# Nanobody variants against a Hymenolepididae fatty-acid binding protein

The target was a protein from Hymenolepididae tapeworms containing a cytosolic fatty-acid binding domain.

Target sequence: MEPFIGCWKYQTHENFDKFLNCVGVPYLISKIAVRMPASLSFARTENPDEYRTELSTITKTTGGIFKVGEGFQESTMRGGFMDSKIWLEDGVMKQEQNTDKGLIRTTRKIEGDTMFVTYNVGNIDSSQTYVKTS

Starting nanobody (VHH): QVQLVESGGGLVQAGGSLRLSCAASGFTLSEFRNAWYRQAPGKEREWVAAIYPIDDITRYADSVKGRFTISRDNAKNTVYLQMNSLKPEDTAVYYCNVIDIRRPSRPKRYWGQGTQVTVSA

Predicted structure:
Amino acid sequence: MEPFIGCWKYQTHENFDKFLNCVGVPYLISKIAVRMPASLSFARTENPDEYRTELSTITKTTGGIFKVGEGFQESTMRGGFMDSKIWLEDGVMKQEQNTDKGLIRTTRKIEGDTMFVTYNVGNIDSSQTYVKTS
Amino acid sequence: QVQLVESGGGLVQAGGSLRLSCAASGFTLSEFRNAWYRQAPGKEREWVAAIYPIDDITRYADSVKGRFTISRDNAKNTVYLQMNSLKPEDTAVYYCNVIDIRRPSRPKRYWGQGTQVTVSA
């Protein structure tokens, strides 16, 4: 987890508007959303082996508290919660999120201060980059 | 054809300054992640500094923070590394690196040939 700890600012995307639409964001909102600032964070809590993740946009912050490899409840942009799990494979962070639109599979890989993120739901693939800010 | 050409290396006494340049042709640097790496003899290449396209966010390795400054001149399509308060441990070949992050699933990486920086005690 150590390389991921900190705050990360969204930079670029590929096909993320289609991904957002596929997971339930209205078409026009998804086109706007990919041009707006967003931040992703991972932090340690006061409890051992426990982490907090947060995704912040100009309108909303979502996330949850988790232990690596254990299921947790993650808040959603639409309100409510979803079943989520985050784990590591050879330094790559993997996440699965169970949604009413399908299973979202996410990977996060770090090269220096750049995080490369991939997303999959159904037959839709997308990606983003983030830069570490703190 | 994409090319990166570094310049500005040389021999300098400890405490001195150098400015490295990386001129790009065949693409627009301001759309990509631009970085400097360095490699000392017998060591692995290490990242030094980077500048990102959105909000020109800059990042530095702890070993150079406060002494080195990365910047970009979009009109000249050139990225710079201003190196101040140089130490003998900064001696290395410095490489310009560009990552095309416009398609994050298929990032393309480009490297310059390197420029030697030697810092004498």

The site lay mainly on target strands, comprising K9 to E14, T114, F116, S127 to T129 and V131 to S134, plus the loop residue D113. All structures and binding outcomes here were computed, and none was measured.

Numbering runs sequentially along each chain, without an antibody scheme. Each variant was made from and compared with the reference, the best nanobody so far, initially the starting design.

## 1. Positions 52 and 59

Changing Y to R at position 52 and R to Q at position 59, both in CDR2, gave much lower predicted affinity. Y52 had packed against target Q11, T114 and V131, while R59 had formed a salt bridge with target D113. The variant could not be placed reliably, and neither edit could be blamed individually.

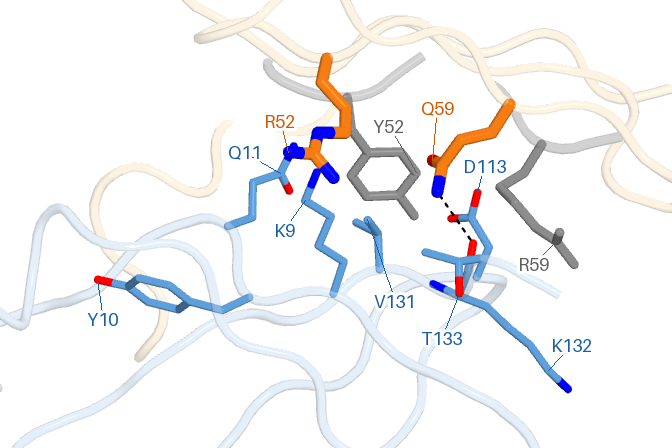
Y to R at position 52 and R to Q at position 59 near target Q11, D113 and V131, with old side chains gray, new ones orange and target residues blue. In every panel, a dashed line is a polar contact in that particular model; the description keeps to bonds found in a majority of the models.

## 2. Positions 52 and 101

With Y to F at position 52 and I to L at position 101 (CDR3), the variant underperformed in silico. The first edit removed a hydroxyl near target T114; the second moved the branch of a side chain resting on target T12, F116 and T129. How the variant bound was uncertain.

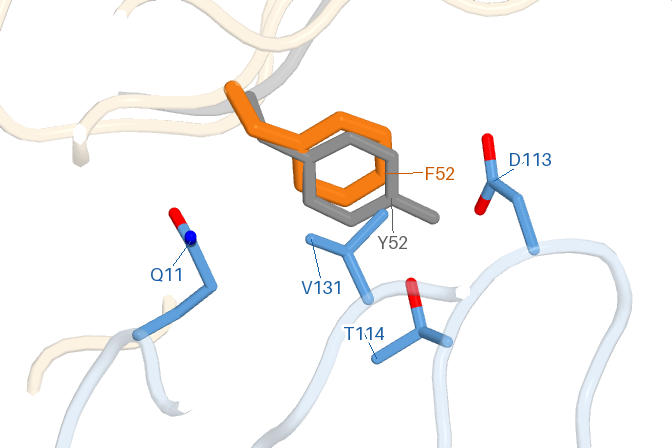
Y to F at position 52 beside target Q11, D113, T114 and V131.

## 3. Positions 55 and 103

D to N at position 55 (CDR2) and R to T at position 103 (CDR3) lowered predicted affinity sharply. These edits removed the charges that had paired with target K9 and E14, respectively. No dependable pose emerged, and the two losses could not be separated.

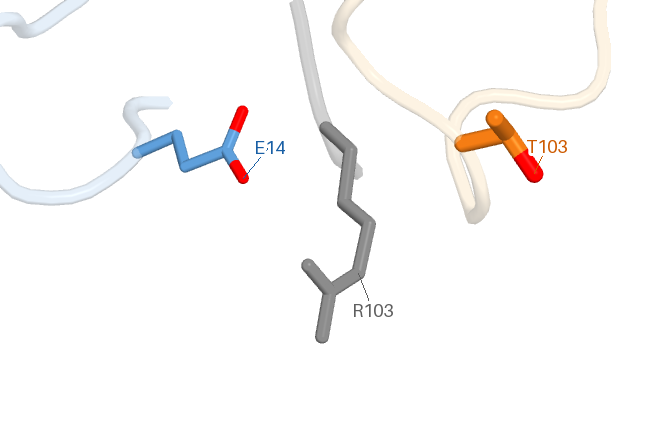
R to T at position 103 near target E14, overlaid on the earlier design's pose.

## 4. Positions 52 and 109

The variant carrying Y to W at position 52 and R to K at position 109 (CDR3) underperformed badly in silico. The larger ring may have fitted poorly among target Q11, T114 and V131, or lysine may have been a poorer salt-bridge partner for target E111. The modelled complex was too uncertain to tell.

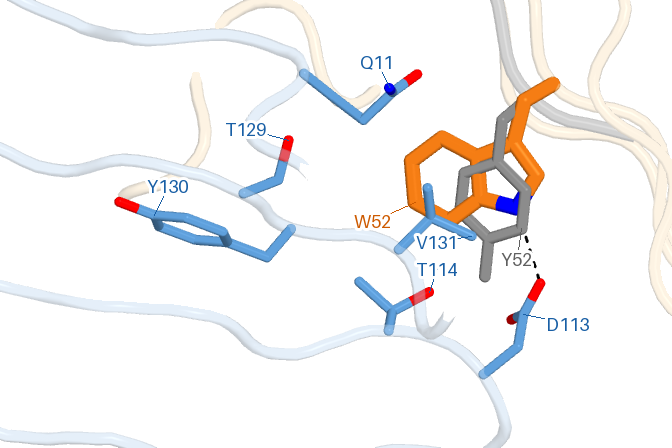
Y to W at position 52 near target Q11, T114 and V131.

## 5. Positions 52 and 109

Predicted affinity was also far lower with Y to L at position 52 and R to Y at position 109. Leucine lacked the ring and hydroxyl of binder Y52, and tyrosine lacked the charge that had paired with target E111. The new contacts could not be established.

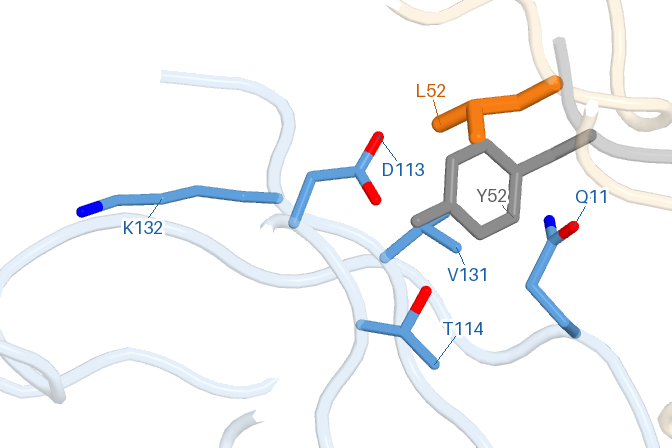
Y to L at position 52 near target Q11, T114 and V131.

## 6. Positions 103 and 105

R to P at position 103 and S to G at position 105, both in CDR3, gave much lower predicted affinity. Target E14 had received a salt bridge from R103 and a hydrogen bond from S105. Neither new side chain could supply these, and both could alter loop shape, perhaps explaining why no reliable pose was found.

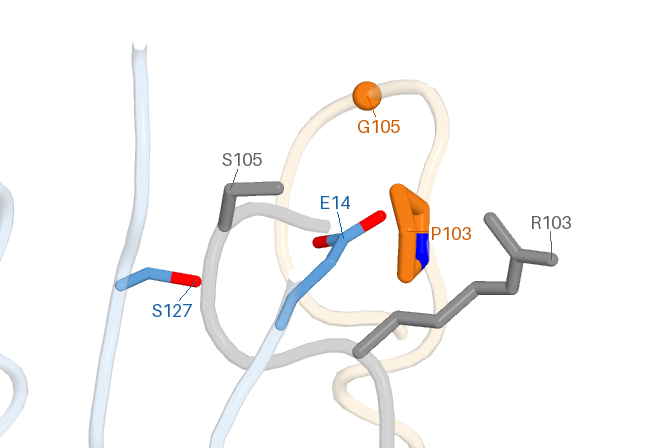
R to P at position 103 and S to G at position 105 near target E14 and S127, overlaid on the earlier design's pose.

## 7. Position 105

On its own, S to H at position 105 underperformed by a wide margin in silico. Serine had hydrogen-bonded to target E14 and, through its backbone, to target S127. The variant's placement was uncertain, but the bulkier ring plausibly disrupted this compact arrangement.

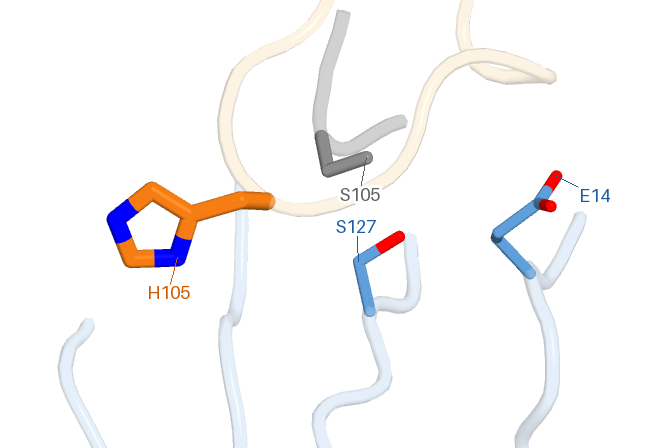
S to H at position 105 beside target E14 and S127.

## 8. Positions 101 and 105

Combining I to L at position 101 with S to H at position 105 left predicted affinity far below the reference. Again no pose was trustworthy. Histidine alone had caused a large drop, so the effect of leucine near target F116 remained unknown.

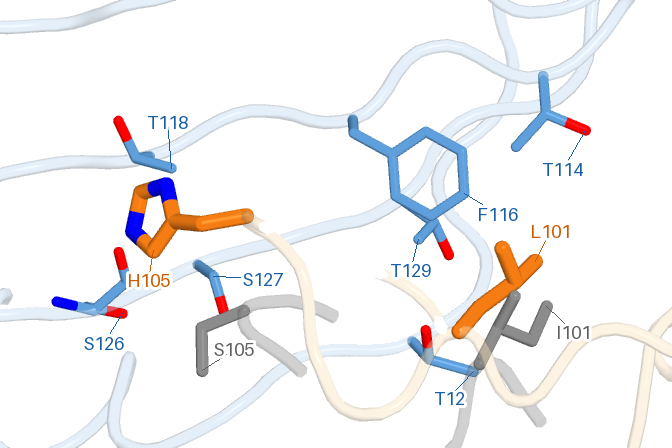
I to L at position 101 and S to H at position 105 near target T12, F116 and S127, overlaid on the earlier design's pose.

## 9. Positions 32 and 55

F to A at position 32 (CDR1) and D to G at position 55 gave higher predicted affinity, and this variant became the reference. Position 32 had no persistent target contact before or after, and glycine gave up the salt bridge to target K9. The contacts did not explain the gain, but that bridge was evidently dispensable here.

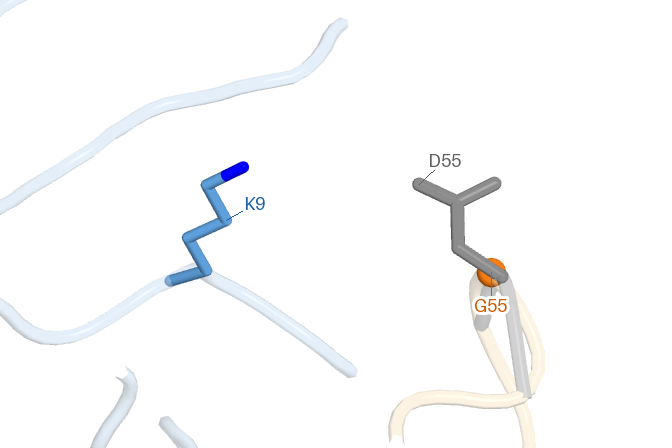
D to G at position 55 near target K9.

## 10. Position 59

R to S at position 59 left predicted affinity essentially unchanged, and the edit was not retained. Serine kept the hydrogen bond to the target K132 backbone but lost the salt bridge to target D113. Binder R33 and W47 engaged D113 instead, possibly compensating, while binder Y52 lost contact with target Q11 and T114.

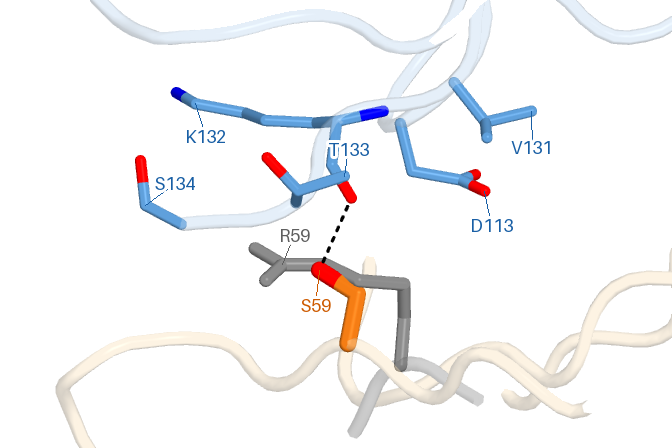
R to S at position 59 near target D113 and K132.

## 11. Position 52

Y to F at position 52, now alone, performed about as well as the reference in silico and was not kept. The ring still packed on target Q11, D113 and V131 but lost T114, and binder R33 replaced R59 in the salt bridge to D113. The hydroxyl thus appeared optional. This cast suspicion on I to L in variant 2, although the reference had since changed.

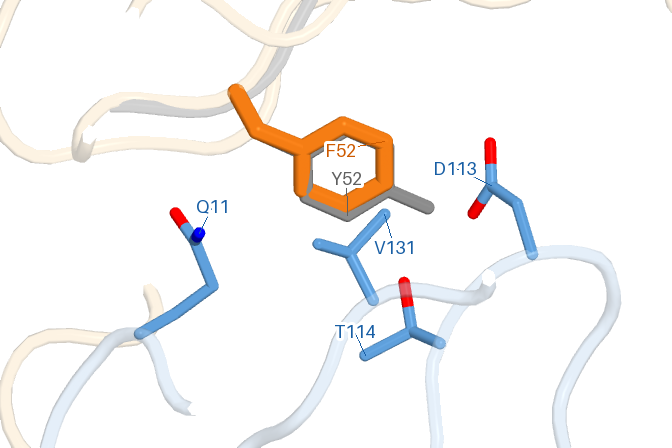
Y to F at position 52 against target Q11, D113, T114 and V131.

## 12. Positions 54 and 106

Predicted affinity was much lower after I to H at position 54 (CDR2) and R to H at position 106 (CDR3). H54 preserved the contacts with target Q11 and added a hydrogen bond to its backbone, while H106 lost only a marginal contact with target E14. These modest changes did not account for the drop.

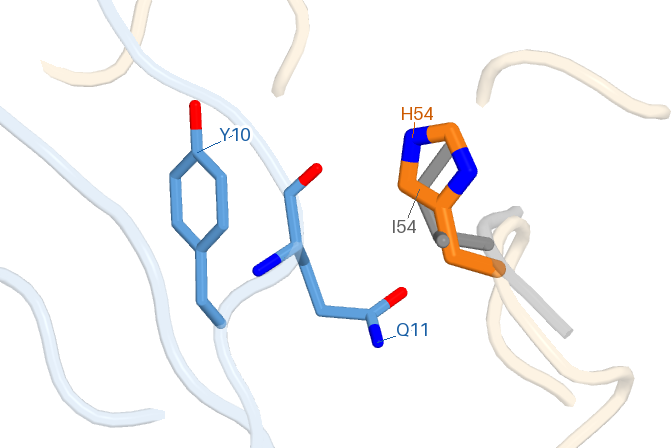
I to H at position 54 beside target Y10 and Q11.

## 13. Positions 59 and 104

With R to Q at position 59 and P to L at position 104 (CDR3), the variant strongly underperformed in silico. It had no credible pose. Proline had nestled against target T12 to E14 and S127 to T129. Since position 59 had tolerated serine, losing proline was the likelier cause, though glutamine was never tested alone.

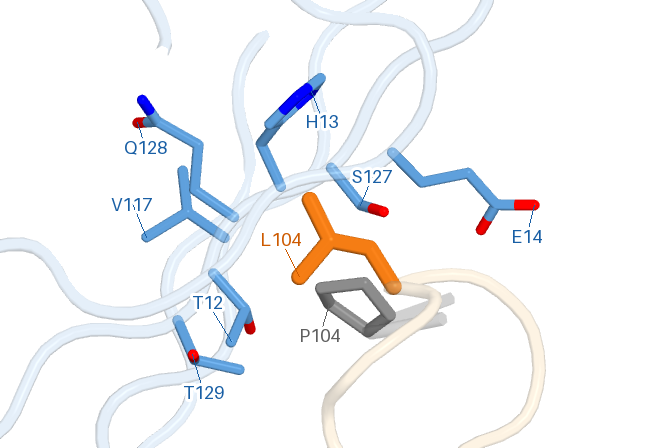
P to L at position 104 near target T12, E14 and T129, overlaid on the earlier design's pose.

## 14. Position 33

R to V at position 33 (CDR1) outperformed the reference in silico and replaced it. Arginine had hydrogen-bonded to target T114, whereas valine made no lasting target contact. That bond may not have repaid the cost of confining a long, charged side chain.

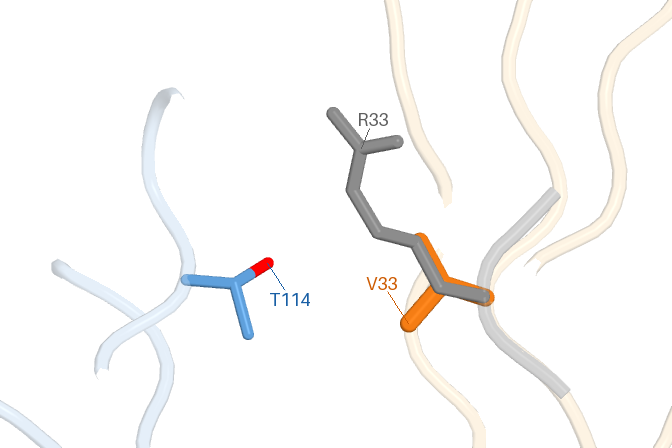
R to V at position 33 near target T114.

## 15. Position 99

I to L at position 99 (CDR3) gave much higher predicted affinity and was carried forward. Isoleucine had made no consistent target contact, and leucine only grazed target F116. Meanwhile, binder R59 lost a hydrogen bond to the target T133 backbone, and binder R109 lost its salt bridge to target E111. So slight a new contact hardly explained the gain; leucine may have supported the loop better.

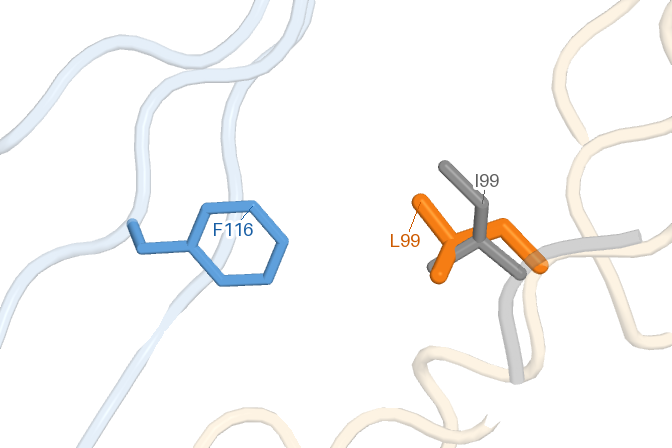
I to L at position 99 near target F116.

## 16. Position 104

Changing P to F at position 104 made predicted affinity far lower. No convincing pose remained. As with leucine earlier, a larger, less constrained residue probably could not reproduce the close fit of proline across target T12 to E14 and S127 to T129.

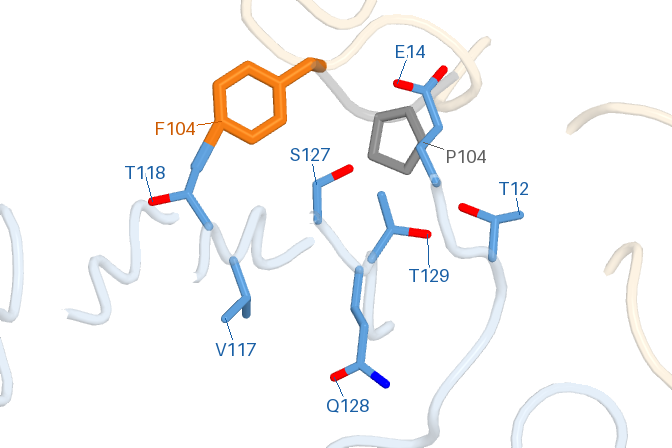
P to F at position 104 near target T12, E14, S127 and T129.

## 17. Position 32

The reversion of A to F at position 32 underperformed markedly in silico. Neither residue contacted the target steadily, suggesting an indirect effect, perhaps on loop packing. This single edit supported a role for alanine in the gain of variant 9.

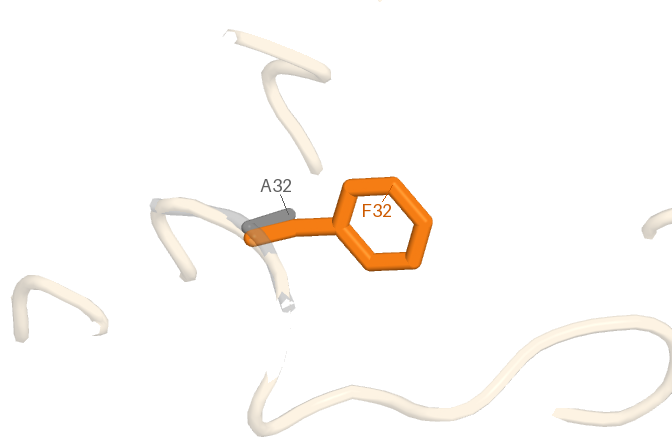
A to F at position 32, with no target residue close enough to be drawn.

## 18. Position 101

I to K at position 101 resulted in much lower predicted affinity. Isoleucine had packed on target T12, F116 and T129, with its backbone hydrogen-bonded to T12. The variant's pose was unresolved, but a charge was probably ill suited to this uncharged, partly aromatic patch.

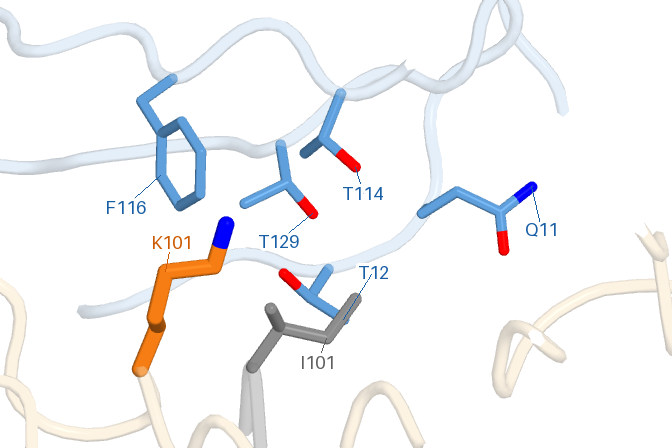
I to K at position 101 near target T12, F116 and T129.

## Final design and target preferences

Variant 15 was the best overall, with a confidently modelled interface and much higher predicted affinity than the start. It carried F to A at position 32, R to V at position 33, D to G at position 55 and I to L at position 99.

Final sequence: QVQLVESGGGLVQAGGSLRLSCAASGFTLSEAVNAWYRQAPGKEREWVAAIYPIGDITRYADSVKGRFTISRDNAKNTVYLQMNSLKPEDTAVYYCNVLDIRRPSRPKRYWGQGTQVTVSA

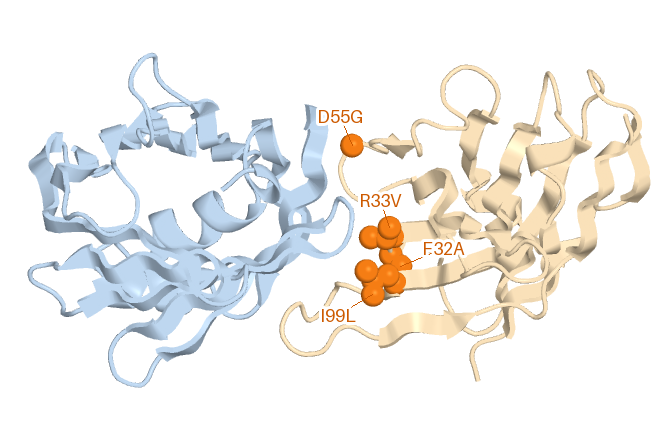
The final complex, with the target pale blue, the binder pale orange and side chains differing from the start as orange spheres.

The predictions favored preserving the binder's CDR3 core: hydrophobic I101 on target T12, F116 and T129, compact P104 across the strands, and small, polar S105 at target E14 and S127. Binder R103 paired with target E14 and P107 packed on target F116, though neither was tested alone.

In CDR2, they favored Y or F at position 52, against target Q11 and V131; other residues there were tried only in paired edits, all of which underperformed. Binder I54 contacted target Q11, and I57 packed on target K9, V131 and T133. Position 59 accepted R or S, each bonding to the target K132 backbone.

Away from the core, the predictions favored A at position 32, V at 33 and L at 99, and did not require salt bridges to target K9 or E111. They disfavored charge at binder position 101 and bulky side chains at 32, 104 and 105.